# A minibinder for ParB-related ThiF-related cassette protein E

The target is a ParB-related ThiF-related cassette protein E domain-containing protein from Bacteroidota.

Target sequence: METNFFKSIAALQVSGAWSINITNENADTWIVSVLFYNDKVADDARKKVPPLLLRGTTAELDGGFFDAIAQPVQETAALFTNMEAYLKSREQAKLASKMEKDKTEKAGKEKTDKQKKYDDALKKVDELEAEGKFKEAWMKVPNAQEYPDAAEFLQKRKASLSAQFAPDLFNEPKSE

Starting binder: SKLEVYYGFSEKEFKEVIKAIKILLKKYKNKGDKERYLILKQLYALWLKRYKETKRYERRRRN

Here is the predicted structure of the unmutated complex.
């Protein structure tokens, strides 16, 4: 029995490799998977192009297979002229997504850790002050330059503590 | 009595590719890189077309 299948493949005038899978879904219905790809790119590139799937009877496939695949295969062949841009777009998008997640996680963790250190230090200052250990409390007050949003509060906290253990040394005139 | 034609990506796979292309479209538009921008627009249009064809097939099959 003679067919014109390979003549019809050649008539599409595309350069590349073909992967065709034929599955009988049930008594009447067949599924044909057509993947056209450039065999000179990495194997991973195959997974980045969706196979064309055709579902039908043998009569529908015999009558319509090449009409159905011609444009999709030729579009995929044209994609190979842009394959470098396509693969680069996927790599850069993966990097951008990973960098955004890493930046968000790192910034959130660093902010949380810094805020916890600030809160813990102030709690210790309050505990030492309650025990009457004013010099030790003064030494534990967070650095205002490290926490600029709280700088005025921290400077006042230090001044208050120093006035309680060494008033003559610091002689701060402002009482409020 | 008609061939059903669709593509072998999941909805997740289509959406990931389309999102990746959209991210780079913004990047190269902002940089003024017209060559890469035009290539990515063509890729975006192709992947949207294939996604819509597959979605139509899935809707018909559910009915």
């Amino acid at each position: 029995m003679e067919t014109n299948f390979f003549k019809s493949i050649a008539a599409l005038q595309v350069s590349g490799a073909w992967s065709i899978n034929i599955t009988n879904e049930n008594a009447d219905t067949w599924i044909v998977s057509v993947l056209f790809y450039n065999d000179k790119v990495a194997d991973d590139a195959r997974k980045k192009v969706p196979p064309l799937l055709l579902r039908g009877t043998t009569a529908e496939l015999d009558g319509g297979f090449f009409d159905a695949i011609a444009q999709p295969v030729q579009e995929t062949a044209a994609l190979f002229t842009n394959m470098e841009a396509y693969l680069k777009s996927r790599e850069q998008a993966k990097l951008a997504s990973k960098m955004e997640k890493d930046k968000t996680e790192k910034a959130g963790k660093e902010k949380t850790d810094k805020q916890k250190k600030y809160d813990d230090a102030l709690k210790k200052v309050d505990e030492l002050e309650a025990e009457g250990k004013f010099k030790e409390a003064w030494m534990k007050v967070p650095n205002a330059q490290e926490y600029p949003d709280a700088a005025e509060f921290l400077q006042k906290r230090k001044a208050s503590l120093s006035a309680q253990f060494a008033p003559d040394l610091f002689n701060e005139p402002k009482s409020e | 009595s008609k061939l059903e034609v669709y593509y072998g990506f999941s909805e997740k796979e289509f959406k990931e590719v389309i999102k990746a292309i959209k991210i780079l479209l913004k990047k190269y538009k902002n940089k003024g890189d017209k060559e890469r921008y035009l290539i990515l627009k063509q890729l975006y249009a192709l992947w949207l077309k294939r996604y819509k064809e597959t979605k139509r097939y899935e809707r018909r099959r559910r009915n």

All structures and outcomes here come from a predictive model, not from measurement, and real binding may differ.

## The binder's strand and helices

The first candidate changes serine 1 to asparagine, tyrosine 7 to glutamate, leucine 24 to tyrosine and lysine 49 to glutamate. Predicted affinity falls sharply, so the starting binder remains the parent, the design that receives the next mutations. No reliable complex emerges. In the parent, Tyr7 lies against target Pro50 and Leu52, and Lys49 forms a salt bridge with target Glu75. Glutamate plausibly suits neither site, though the four effects cannot be separated.

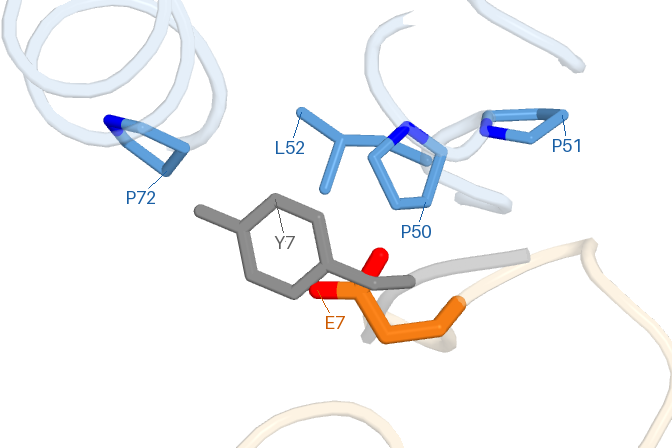
Tyrosine 7 (gray) to glutamate (orange), with target Pro50, Pro51, Leu52 and Pro72 in blue. These views use one predicted model apiece and draw its polar contacts as dashes; only those that persist from model to model count as bonds in the text.

Combining glutamate 4 to proline, tyrosine 7 to methionine, valine 17 to glutamate and leucine 24 to histidine is expected to give a much weaker binder. Its placement is uncertain. The parent's Glu4 holds target Arg55 through a backbone hydrogen bond and a salt bridge. Proline lacks both an amide hydrogen and a charge, making it one likely contributor.

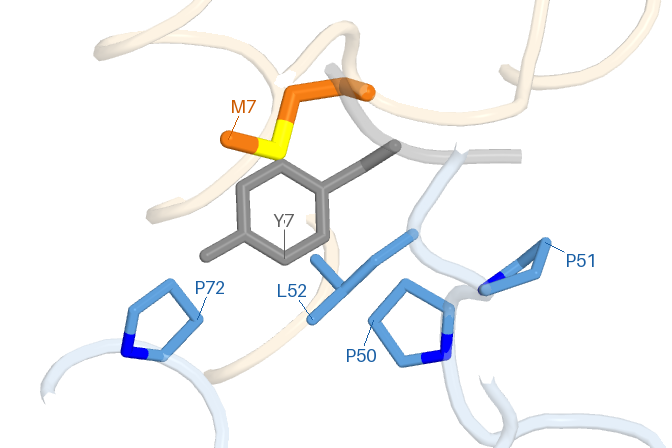
Tyrosine 7 to methionine, with target Pro50, Pro51, Leu52 and Pro72.

With glutamate 4 to proline, phenylalanine 9 to leucine, leucine 46 to proline and arginine 61 to proline, predicted affinity again decreases steeply. There is no dependable binding geometry to inspect. The prolines may disrupt the binder's strand and second helix, while leucine offers less surface than Phe9 to target Lys48, Val49 and Pro50.

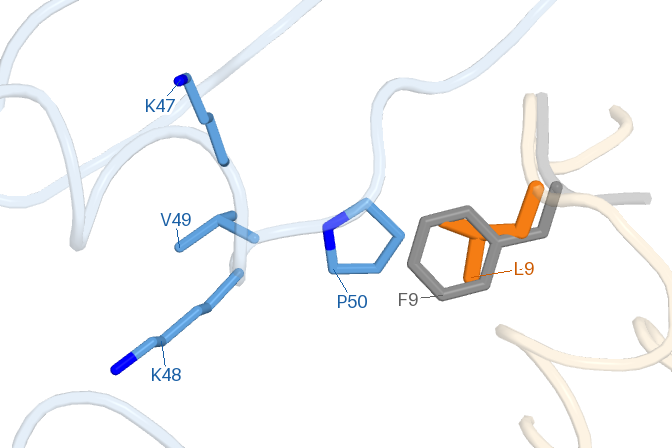
Phenylalanine 9 to leucine, with target Lys47, Lys48, Val49 and Pro50.

Changing isoleucine 39 to leucine leaves predicted affinity about the same, and the parent stays. Either isomer reaches from the second helix to target Asn82, suggesting that branching matters little here.

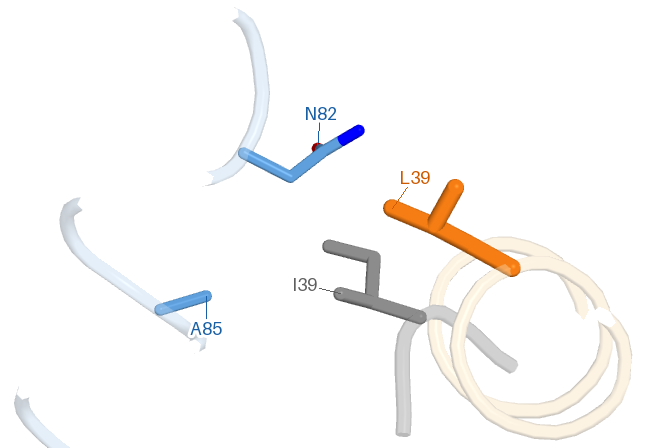
Isoleucine 39 to leucine, with target Asn82 and Ala85.

## The strand, its adjoining loop and the second helix

Tyrosine 6 to isoleucine is expected to make a weaker binder. This strand position keeps its backbone hydrogen bond and packing with target Leu53, but the binder shifts, gaining contacts such as Phe14 with target Pro50 and losing others with target Tyr86, Ser89 and Arg90. The local contacts do not explain the decline.

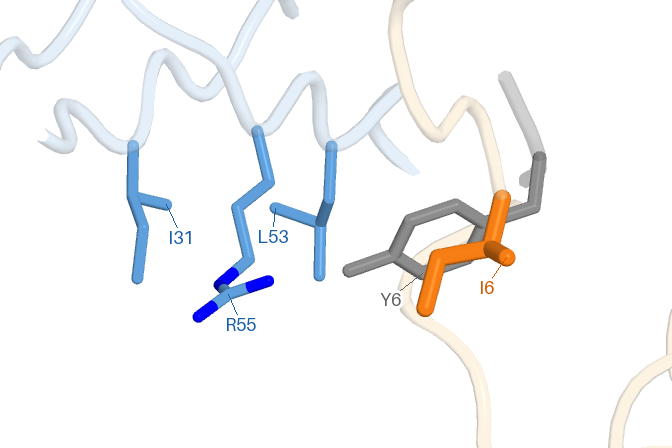
Tyrosine 6 to isoleucine, with target Ile31, Leu53 and Arg55.

Tyrosine 6 to arginine is expected to make a stronger binder, and this candidate becomes the parent. The contacts with target Leu53 persist, and the binder shifts, shedding the same helix contacts as with isoleucine. This time, however, binder Glu4 adds packing against target Arg55, and binder Asp33 hydrogen-bonds to target Tyr86. The benefit may come from this new seating, since arginine itself gains no partner.

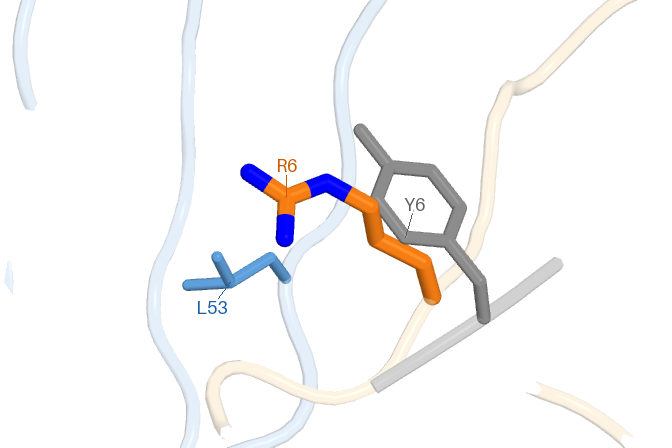
Tyrosine 6 to arginine beside target Leu53, with the old binder overlaid on the new pose.

Predicted affinity decreases on mutating glycine 8 to aspartate. This loop residue retains its backbone hydrogen bond to target Pro51 and now also touches Pro51 and Leu53. Placing a carboxylate against these nonpolar residues may cost more than the added contact returns.

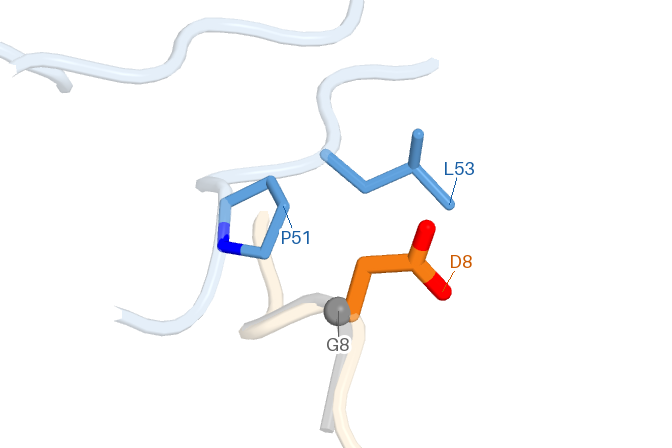
Glycine 8 to aspartate, with target Pro51 and Leu53.

The next candidate carries arginine 6 to lysine, glutamate 35 to glutamine, arginine 36 to tyrosine and arginine 50 to phenylalanine, and is expected to bind far more weakly. The binder moves, although positions 6 and 35 keep their partners. Its Tyr36 trades a salt bridge with target Glu172 for a hydrogen bond to Asp43. Its Phe50 rests on target Val49 and Pro50, giving up arginine's hydrogen bonds to Thr76 and the Pro72 backbone. Those polar losses are plausible causes, but none is isolated.

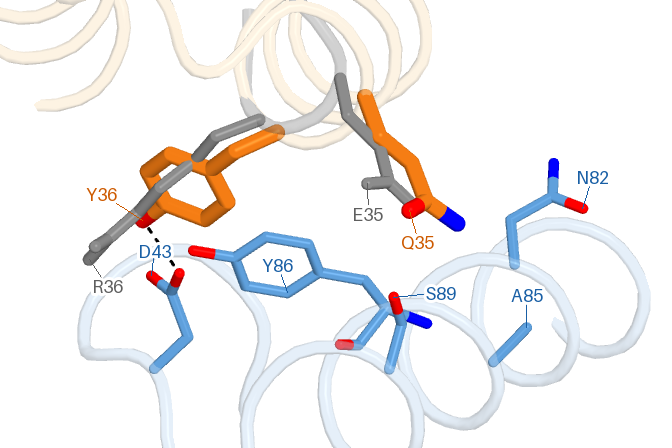
Arginine 36 to tyrosine and glutamate 35 to glutamine near target Asp43 and Tyr86, with the old binder overlaid on the new pose.

Phenylalanine 9 to tyrosine greatly decreases predicted affinity. The new loop residue hydrogen-bonds to the backbone of target Lys47 and Lys48 but loses packing against Val49 and Pro51. The added hydroxyl apparently displaces the ring from a nonpolar fit worth more than the new bonds.

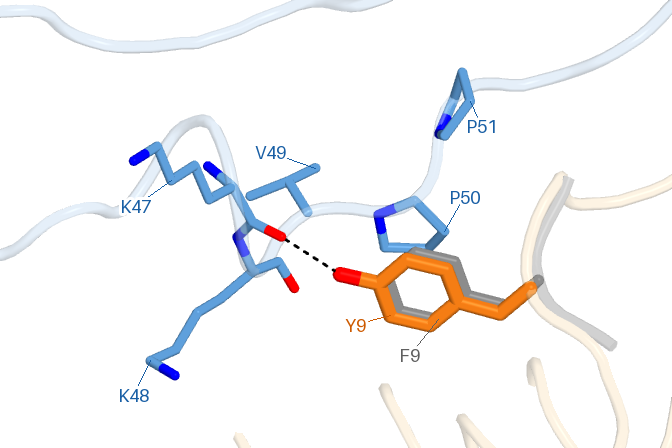
Phenylalanine 9 to tyrosine, with target Lys47 through Pro51.

A much weaker binder is also expected from glycine 8 to valine. The candidate cannot be placed reliably on the target. Together with the aspartate result, this suggests that the loop needs glycine's small size or backbone freedom to pair well with target Pro51.

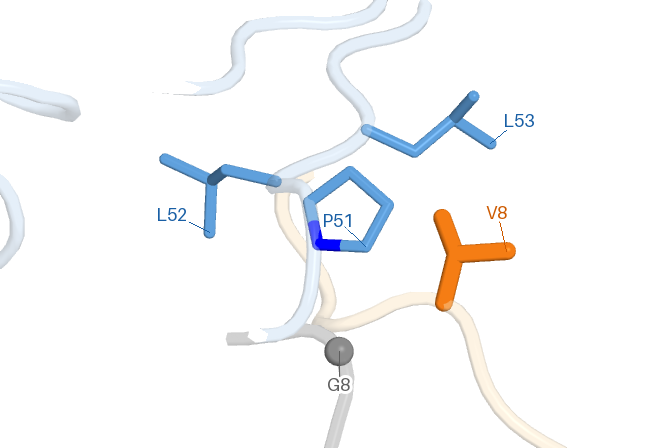
Glycine 8 to valine, with target Pro51, Leu52 and Leu53.

## The helical face and the amino terminus

Leucine 24 to phenylalanine, arginine 36 to isoleucine, leucine 43 to valine and arginine 50 to methionine together decrease predicted affinity. Binder positions 24 and 36 lose target Glu172, and the shorter Val43 only grazes target Leu79. Binder Met50 touches target Pro50 but, like phenylalanine, forfeits the hydrogen bonds to Pro72 and Thr76. Any of these losses could contribute.

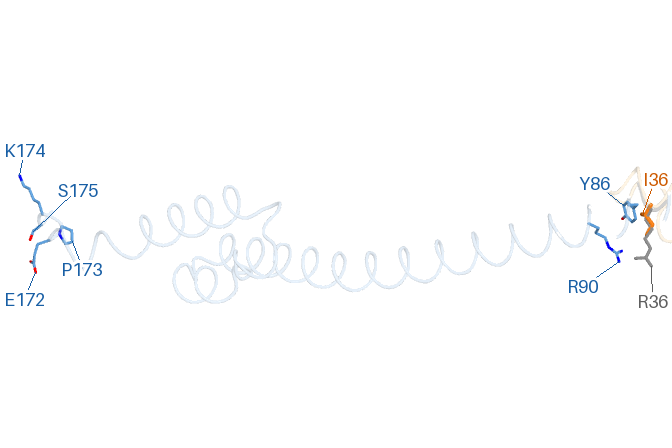
Arginine 36 to isoleucine, with target Tyr86, Arg90 and Glu172.

Predicted affinity is essentially unchanged by leucine 3 to isoleucine, which is not kept. Both side chains sit just before the binder's strand and meet target Leu54, Glu60, Leu61 and Gly64, a patch that seems to accept either shape.

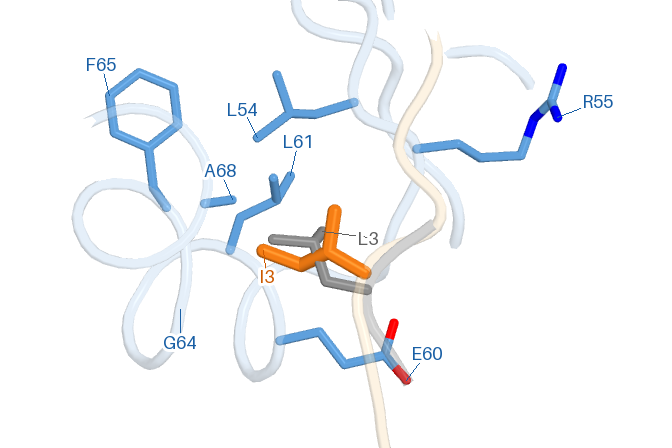
Leucine 3 to isoleucine, with target Leu54, Glu60, Leu61 and Gly64.

Mutating leucine 43 to methionine increases predicted affinity, giving a new parent. In the second helix, leucine touches target Leu79, Met83 and Phe170, whereas methionine keeps only Leu79. The binder shifts, and its Trp47 gains a hydrogen bond to the backbone of target Lys48. A flexible, unbranched side chain may let the helix settle more favorably.

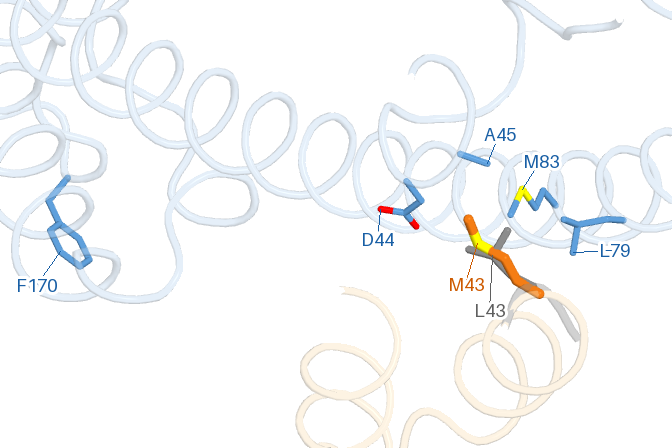
Leucine 43 to methionine, with target Ala45, Leu79, Met83 and Phe170.

A candidate with glutamate 4 to lysine, aspartate 33 to leucine, glutamate 35 to lysine and lysine 49 to leucine is expected to be a far weaker binder. In the shifted complex, its Lys4 retains backbone pairing with target Arg55 but loses the salt bridge. Its Lys35 still touches target Tyr86, while Leu33 cannot hydrogen-bond to that ring's hydroxyl and Leu49 loses target Glu75. The combined removal of polar pairs probably explains the drop.

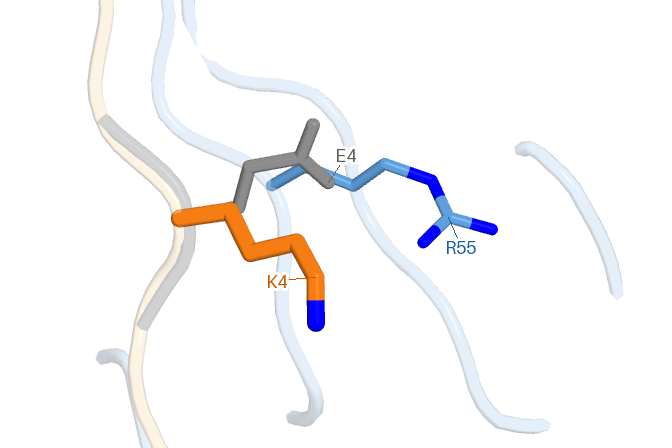
Glutamate 4 to lysine beside target Arg55, with the old binder overlaid on the new pose.

Glutamine 42 to phenylalanine brings a large decrease in predicted affinity. The ring keeps contact with target Leu79 and adds Met83, but sacrifices the hydrogen bond to Asn82. The binder also moves, drawing its Glu35 and Ile39 off target Tyr86. Both the extra bulk and the missing amide may be responsible.

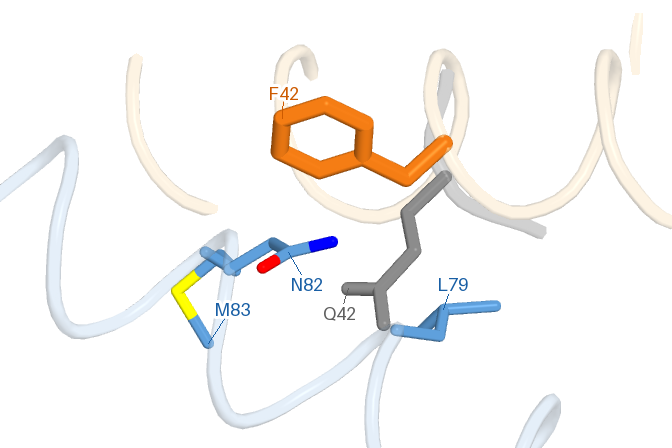
Glutamine 42 to phenylalanine near target Leu79, Asn82 and Met83, with the old binder overlaid on the new pose.

With lysine 2 to glycine, lysine 34 to tyrosine, arginine 36 to tyrosine and tryptophan 47 to valine, predicted affinity increases, and all four are kept. Binder Gly2 loses a backbone hydrogen bond to target Glu60, and position 34 has no lasting partner before or after. Binder Tyr36 stays against target Tyr86 while removing a positive charge near target Arg90.

Binder Val47 only brushes target Lys48, giving up tryptophan's broad contact. Meanwhile binder Ile21, Met43 and Arg50 gain packing against target Lys48, Met83 and Pro50, respectively. Less repulsion and a closer fit are reasonable explanations, but no single mutation can take the credit, and Tyr36 also appears in an earlier, rejected candidate.

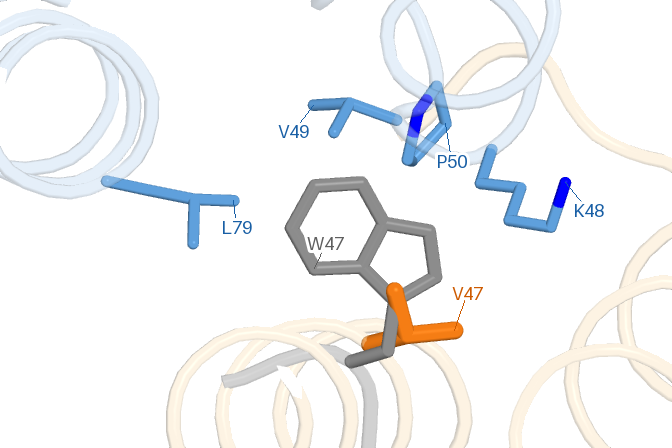
Tryptophan 47 to valine, with target Lys48, Val49, Pro50 and Leu79.

## The whole interface

This candidate is the best overall and is expected to be a far stronger binder than the starting design. It carries Gly2, Arg6, Tyr34, Tyr36, Met43 and Val47.

Final binder: SGLEVRYGFSEKEFKEVIKAIKILLKKYKNKGDYEYYLILKQMYALVLKRYKETKRYERRRRN

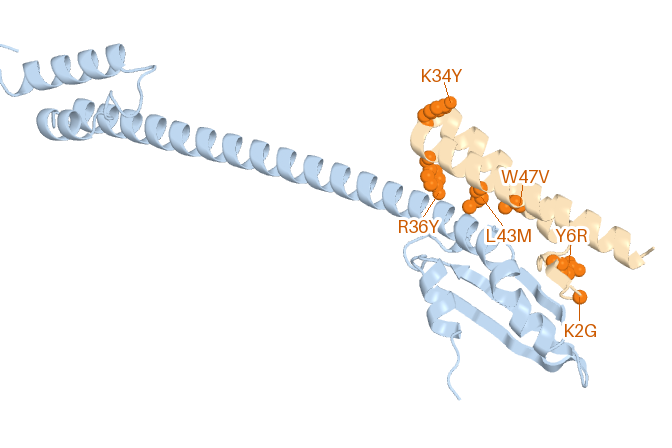
The final complex, with the target pale blue, the binder pale orange and side chains that differ from the start as orange spheres.

The predictions favor a binder whose positions 4, 6 and 8 pair backbone to backbone with target Arg55, Leu53 and Pro51. The preferred residues are glutamate at 4 for the salt bridge, arginine at 6 and glycine at 8. Around them, binder position 3 takes leucine or isoleucine, Val5 and Tyr7 cover target Leu52, and Phe9 lays a nonpolar ring along target Lys48 to Pro51.

On the second helix, the predictions favor methionine at 43 against target Leu79 and Met83, with an aliphatic residue at 39. Polar pairs surround this patch: binder Asp33 with target Tyr86, Gln42 with target Asn82, Lys49 with target Glu75, and Arg50 with target Pro72, Glu75 and Thr76. Of these binder residues only Gln42 is tested alone, and support for Glu4, Tyr36 and Val47 likewise comes from combined mutations.

The predictions disfavor aspartate or valine at binder position 8, isoleucine at 6, a hydroxyl on the ring at 9, and probably proline in the strand or second helix. They also argue against exchanging the helix's hydrogen-bonding Gln42 and Arg50 for nonpolar residues, even when new packing results.